# Side-chain variants of a helical minibinder against AseR

The chosen site on AseR, a helix-turn-helix transcriptional repressor from Bacillales, posed a problem of mixed chemistry. Nonpolar side chains lay among charged groups, glutamine amides and exposed loop backbone, so a binder had to cover greasy surface without leaving buried polar groups unpaired. Variants of a 74-residue minibinder were compared at this site. Binding was never measured, and all structures and outcomes described here were computed predictions.

Target sequence: MEKTIIGLEQAAQTLKLLGDKTRLTILGLVKNGECCVCEFVEVLQMSQPSVSQHLRKLRDAGLVKEQRRGQWIFYSLNTAHETYPIIRQVLDQIPGQQKKLKALAEAGLRIQCD

Starting binder sequence: SESARERRRELLGAFRALMRRLEREAATGRRPTAEERRAAFRAVQRILEQLSPELSEEELQELPHTAYRAVRDL

Computed backbone of the complex, before any changes:
């Protein structure tokens, strides 16, 4: 059983996607859980179309999964995708984003599905 | 079906009534606690969960954001 190795084209495309501060922040926000579009909009202080465009790029490349739960659409890391080891290595070398989620929760603005 | 259209109309009416109530609460100027915001989210979630099978794709993208902003602005 070989370790997962991706081709140079896929690796280059993945690294180009990661070369964006907004997308790195999004990935950091979902590093240990999930977020909905509304939460990204609030944390990033960006327009909803801009946030949705970034999310679509990440989803189409397989880096995140989209899941509808009732009225909310959640995003999480796609840990089964072949590019995940690269994503994990990058995220482990940059500042975590968990404080932003904690601040949202303290303000009562974190969406919880039960 | 006609039954589904009636249910959708009733649920949309309830959703709009809740949004108006949240707007009135926000207009009072009182800042809610985090617990009060979470309660408002739960009320919104209950209506939207019942409503979501009846919503178009456009409505599914719009109504949750309308509700999130209403709770945020409390």
């Amino acid at each position: 059983m070989e370790k997962t190795i991706i081709g140079l084209e896929q690796a280059a495309q993945t690294l180009k996607l990661l070369g964006d501060k907004t997308r790195l922040t999004i990935l950091g926000l979902v590093k240990n859980g999930e977020c909905c579009v509304c939460e990204f909009v609030e944390v990033l202080q960006m327009s909803q179309p801009s946030v949705s465009q970034h999310l679509r790029k990440l989803r189409d490349a397989g880096l995140v999964k989209e899941q509808r739960r009732g009225q909310w659409i959640f995003y999480s890391l796609n840990t089964a995708h072949e590019t995940y080891p690269i994503i994990r290595q990058v995220l482990d070398q940059i500042p975590g984003q968990q404080k932003k989620l904690k601040a949202l929760a303290e303000a009562g603005l974190r969406i919880q599905c039960d | 079906s006609e039954s589904a259209r009636e249910r959708r109309r009733e649920l949309l009416g309830a959703f709009r009534a809740l949004m108006r109530r949240l707007e009135r609460e926000a207009a009072t100027g009182r800042r809610p606690t985090a617990e009060e915001r979470r309660a408002a989210f739960r009320a919104v979630q209950r209506i939207l969960e019942q409503l979501s099978p009846e919503l178009s794709e456009e409505e599914l993208q719009e109504l949750p954001h309308t509700a999130y902003r209403a709770v945020r602005d409390l």

Each round applied one or more swaps to the running best, which was initially the starting design. All swaps were in the binder.

1. Y68I, in helix 3 of the binder, was predicted to strongly disfavor binding to AseR. The tyrosine had rested against target C38, E42 and I111 and formed a hydrogen bond to the backbone of target L109. With isoleucine, the binder could not be placed reliably on the target. The shorter, branched side chain probably replaced neither the reach of the ring nor its hydroxyl, and the swap was dropped.

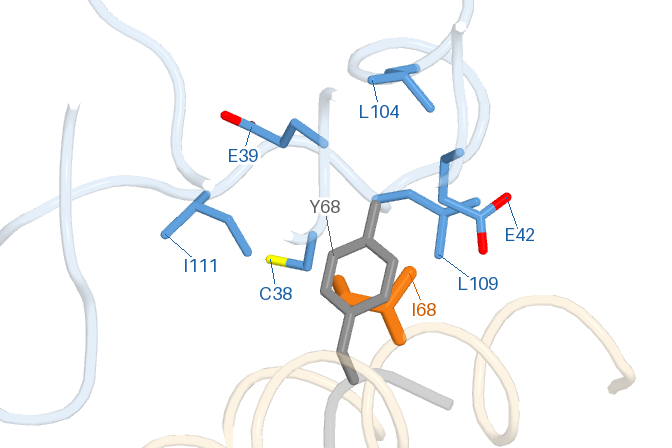
Y68I with target C38, E42, L109 and I111, showing the old side chain in gray, the new one in orange and target residues in blue. In every panel, a dashed line is a polar contact in that particular model; the text goes by what most predictions agree on, which may be fewer bonds.

2. The L48A variant was expected to bind about as well as the running best. Alanine at this helix 2 position still met target Q71, as leucine had, suggesting that the contact needed little bulk. Elsewhere, binder L63 gained a contact with target Q71, while binder L60 lost its contact with target R68. The swap was not kept.

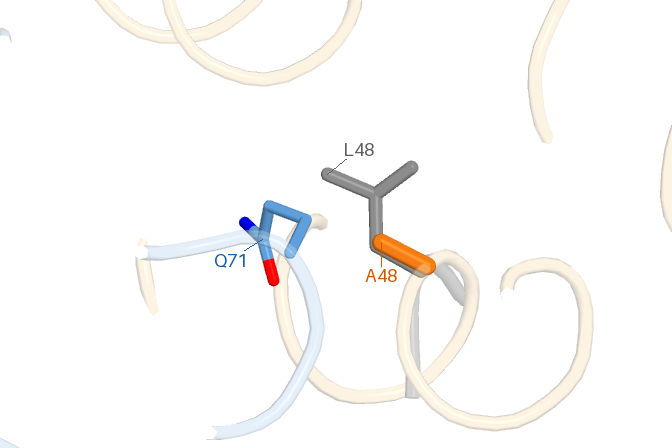
L48A beside target Q71.

3. As a result of Q61E, predicted affinity held. The helix 3 glutamine had only grazed target Q48, and glutamate lay just as lightly against target Q48 and S52. Binder F41 also lost its packing against target I111. The added charge apparently mattered little at so loose a contact, and Q61 was retained.

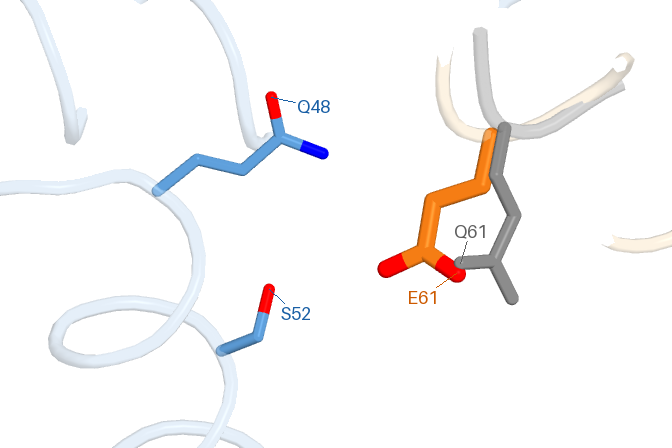
Q61E with target Q48 and S52.

4. S52N, in binder helix 2, had a neutral influence on modelled binding. Serine had skimmed target R68, G70 and Q71, and asparagine remained at the fringe of R68 and G70. Neither small polar side chain engaged the target firmly here, so the similar outcome was consistent with the contacts. The running best was unchanged.

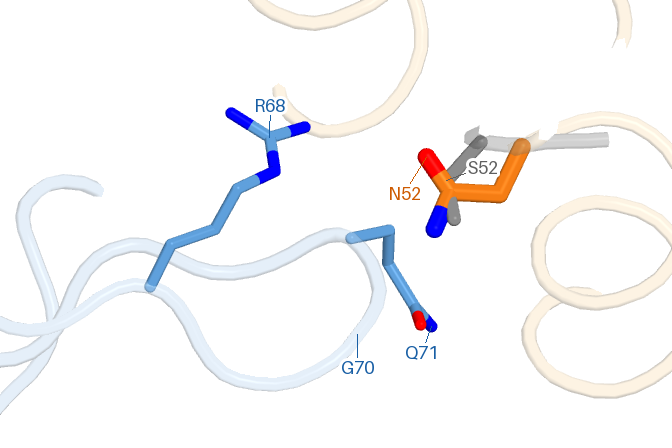
Binder swap S52N near target R68, G70 and Q71.

5. The Y68H variant was expected to bind far less tightly than the running best. No dependable arrangement of the complex emerged, whereas tyrosine had packed against target C38, E42 and I111 and bonded to the L109 backbone. Histidine is aromatic and can form hydrogen bonds, but it is shorter and more polar. Together with round 1, this suggested that the site needed the length and ring surface of tyrosine, and perhaps its hydroxyl. Y68 stayed.

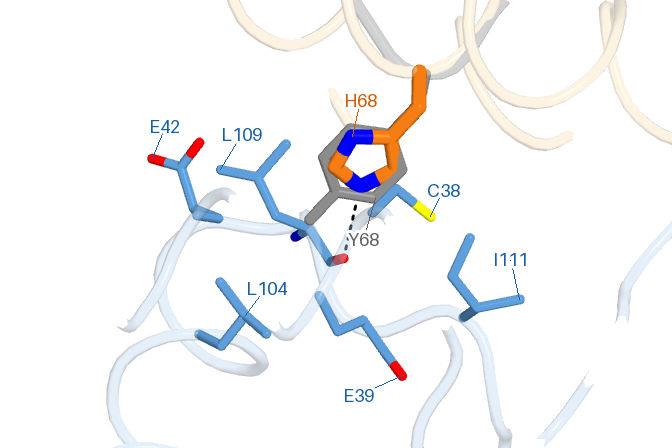
Y68H among target C38, E42, L109 and I111.

6. With S52L/H65I, computed affinity was essentially unchanged. Leucine turned the glancing contacts of binder S52 into packing against target G70 and Q71. In helix 3, isoleucine preserved the packing of H65 against target C38 and Q48 but gave up the V37 contact and the hydrogen bond to Q48. The swaps may have offset each other, or each may have been neutral. Neither was carried forward.

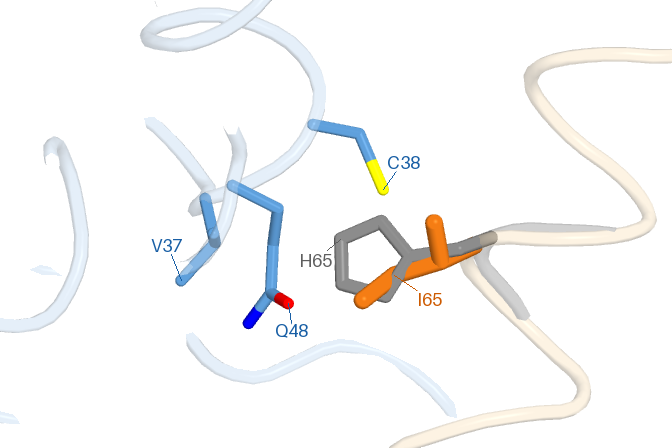
H65I with target V37, C38 and Q48.

7. L48Q was predicted to have a neutral influence on binding. Glutamine lay against target Q71, as leucine had, and added a hydrogen bond to it. The new bond may only have repaid the cost of taking the amides out of water. Leucine, alanine and glutamine thus served about equally, and leucine was left in place.

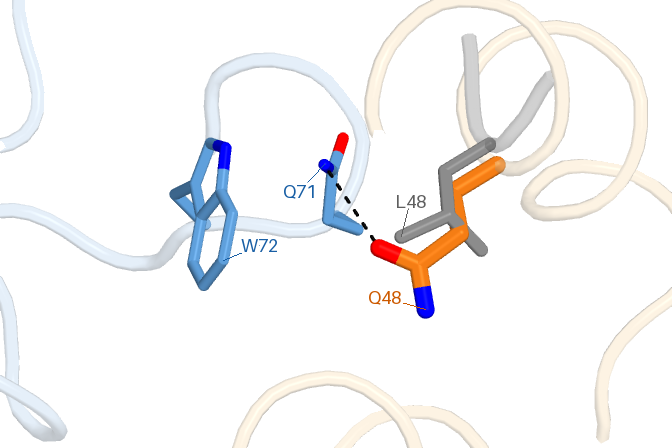
L48Q beside target Q71 and W72.

8. The A34I/L60I variant was expected to match the running best in affinity. Binder A34, in helix 2, had made only faint contact with target residues A105 to G108, whereas isoleucine settled against E106 and G108. In helix 3, I60 met target R68 as L60 had. The added packing brought no evident net benefit, and the pair was set aside.

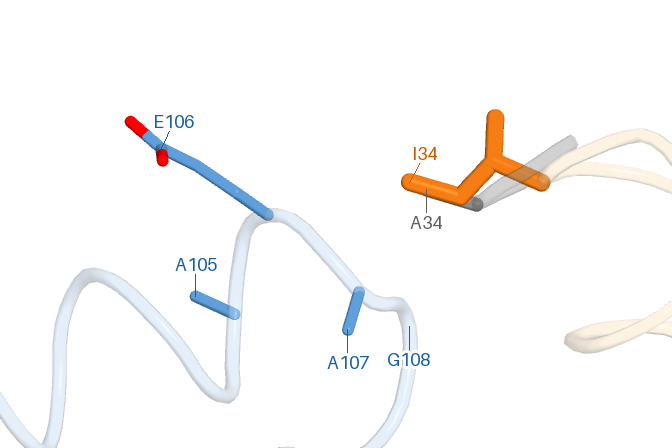
A34I with target A105, E106, A107 and G108.

9. As a result of A34I alone, modelled affinity stayed level. Isoleucine again reached target E106 and G108, which made it unlikely that L60I had masked a gain in round 8. A charged side chain and a glycine at the end of a target helix probably offered little nonpolar surface to bury. Alanine was retained.

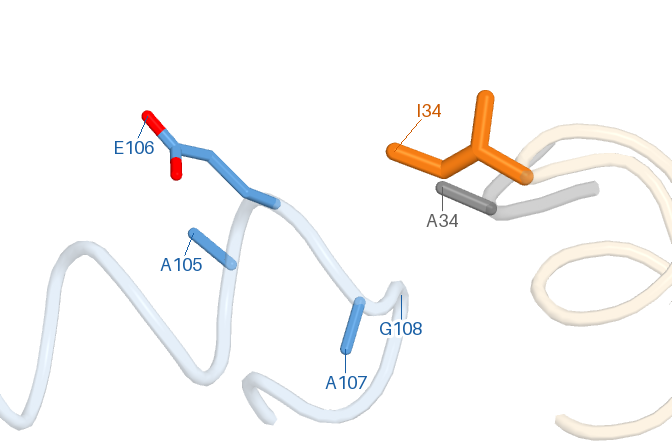
A34I alongside the target segment from A105 to G108.

10. Q45T/Y68I was predicted to disfavor binding severely, and the variant had no reliable docked position. Binder Q45, in helix 2, had only brushed target Q71, W72, Q112 and C113, while Y68 had supplied close packing and the bond to the target L109 backbone. Because Y68I alone had caused a large predicted loss, it was sufficient to explain this one. Threonine provided no rescue, its own effect remained unknown, and both swaps were discarded.

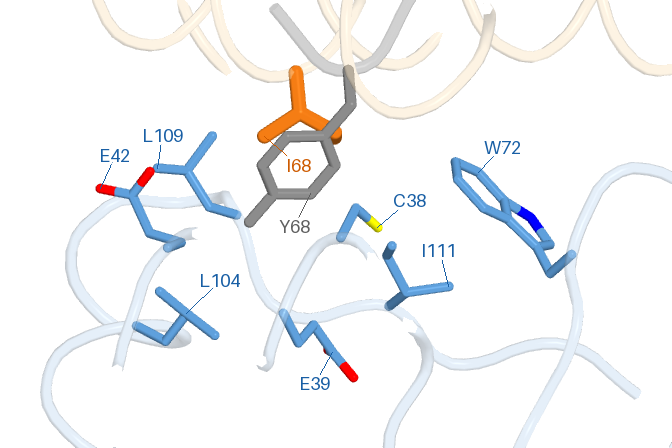
Y68I with target C38, E42, W72, L109 and I111.

11. The Q45N variant was expected to bind more tightly than the running best. Where glutamine had made only marginal contacts, asparagine formed hydrogen bonds with target Q71 and W72. The two side chains carry the same amide and differ by one methylene group, so the shorter, less flexible one probably held that amide in a better position. This variant became the running best.

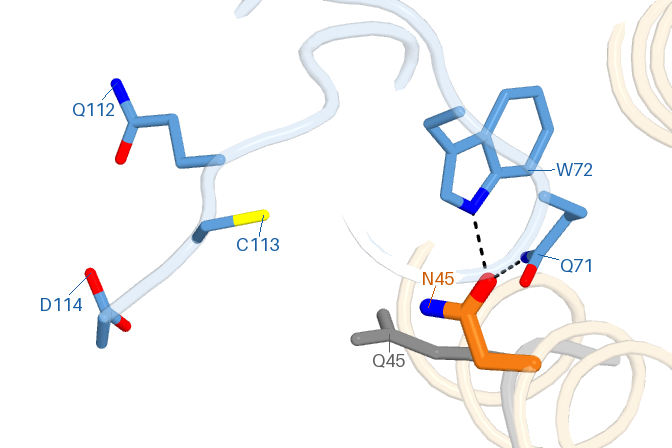
Q45N with target Q71, W72, Q112, C113 and D114.

12. As a result of A34L/R72L, predicted affinity fell sharply, and the binding geometry became uncertain. In the running best, binder A34 touched target A107, and binder R72, in helix 3, lay against target E42 and L109 and formed a salt bridge with E42. Leucine could not pair with that charge. Since position 34 had earlier tolerated isoleucine, losing the arginine was the likelier cause, although neither swap was tested alone. The pair was rejected.

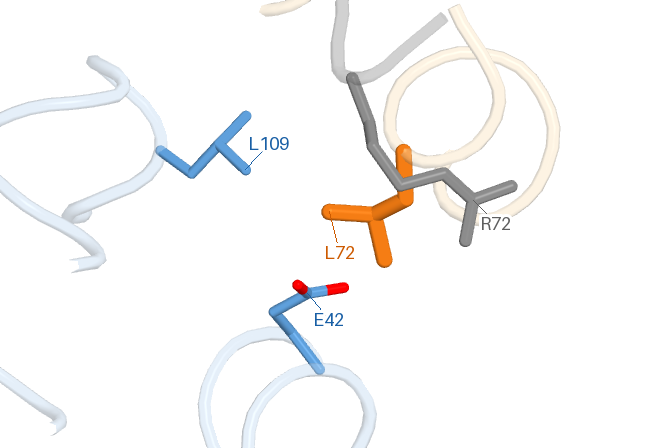
Binder swap R72L beside target E42 and L109.

13. A34K/Y68G weighed heavily against binding in the prediction, leaving no trustworthy model of the complex. Glycine removed the side chain that had contacted target C38, W72, L109 and I111 and bonded to the L109 backbone, and it may also have loosened helix 3. This agreed with the earlier replacements of Y68, but a contribution from lysine near target A107 could not be excluded. The Q45N variant remained the running best.

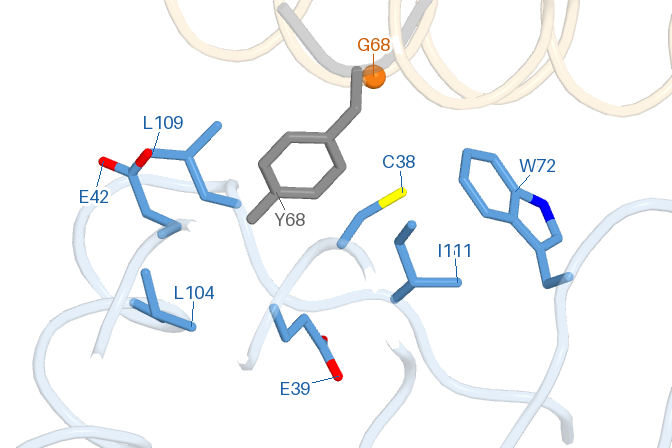
Y68G, with the variant laid onto the earlier design's pose, near target C38, E42, W72, L109 and I111.

14. The P32A variant was predicted to bind AseR more tightly than the running best. Neither proline nor alanine at this binder loop position made a persistent contact with the target, so the contacts did not explain the gain. Releasing the backbone constraint of proline may have helped the adjoining helix 2 to settle. P32A was carried forward with Q45N.

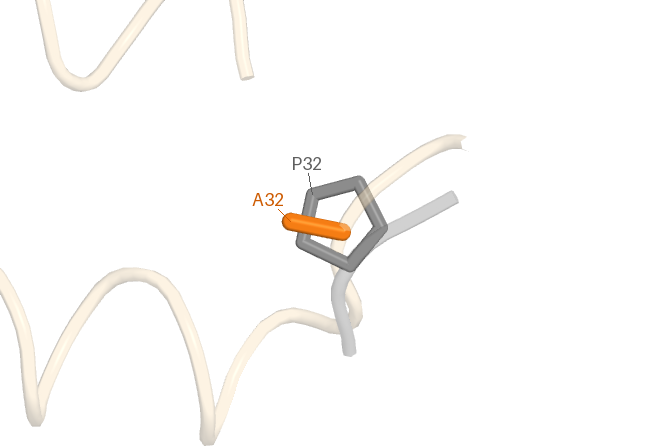
P32A, with no target residue close enough to be drawn.

15. As a result of A43E/P64V, computed affinity increased. Position 43, in helix 2, had no lasting target contact before or after the swap, and V64, in helix 3, sat against target Q71 and W72 as proline had. Elsewhere, binder S52 gained a hydrogen bond to target R68, and binder Q61 bonded to the backbone of target Q71 and packed against I73. Binder L60 lost its contact with target R68, and binder H65 its hydrogen bond to target Q48. Removing a proline from the helix may have allowed this adjustment, but the effects of the two swaps were not separated. Both entered the running best.

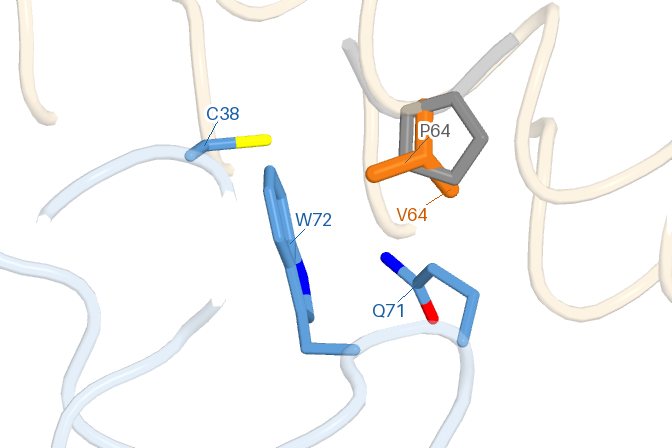
P64V with target C38, Q71 and W72.

16. A34Q had a neutral influence on predicted binding. Glutamine exchanged the contact of alanine with target A107 for packing against target E106 and G108 and a hydrogen bond to the A105 backbone. As with isoleucine, additional contact here brought no clear return, perhaps because the position was partly exposed to water. The swap was not adopted.

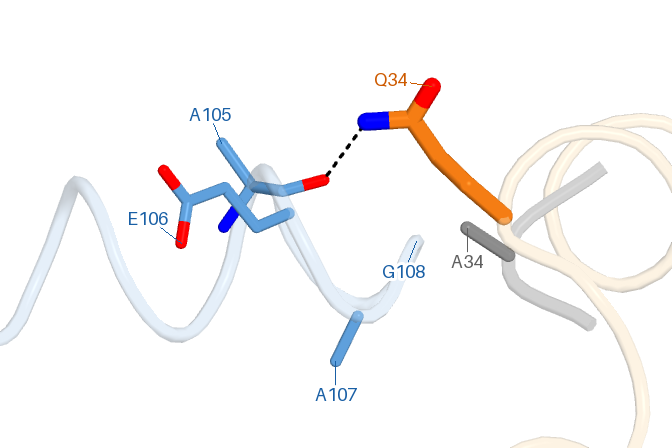
A34Q near target A105, E106, A107 and G108.

The best design overall came from round 15 and carried P32A/A43E/Q45N/P64V. It was predicted to bind far better than the starting design, and its interface was modelled with confidence.

Final binder sequence: SESARERRRELLGAFRALMRRLEREAATGRRATAEERRAAFREVNRILEQLSPELSEEELQELVHTAYRAVRDL

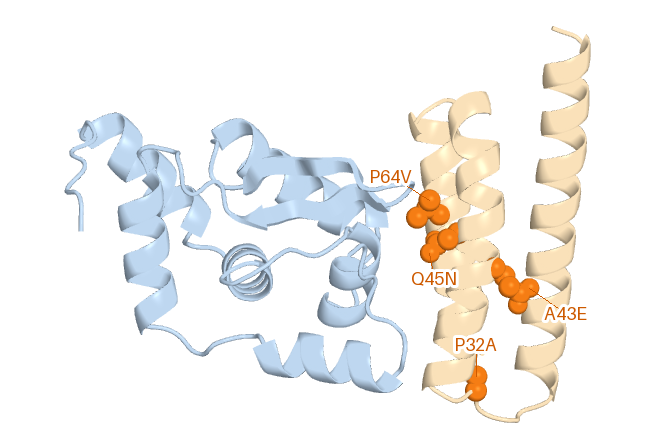
The whole final complex, with AseR in pale blue, the binder in pale orange and the side chains that differ from the start as orange spheres.

Taken together, the predictions favored a tyrosine at binder position 68, with its ring against target C38, W72, L109 and I111 and a hydrogen bond to the L109 backbone. They also favored the short amide of binder N45 opposite target Q71 and W72 and, less certainly, the positive charge of binder R72 opposite target E42. Binder F41 covered target W72, L109 and I111, and binder R37 bonded to the backbone of target A107, although neither was varied. Alanine was preferred to proline at binder position 32, as was valine at position 64 when accompanied by E43.

The predictions argued against shorter side chains at binder position 68 and, with the doubt attached to a paired swap, against removing the charge at position 72. Extra bulk or hydrogen-bonding groups at binder positions 34, 48 and 52 offered no clear advantage in the variants examined. The modelled site was best served by a large aromatic anchor supported by polar groups of suitable length and charge.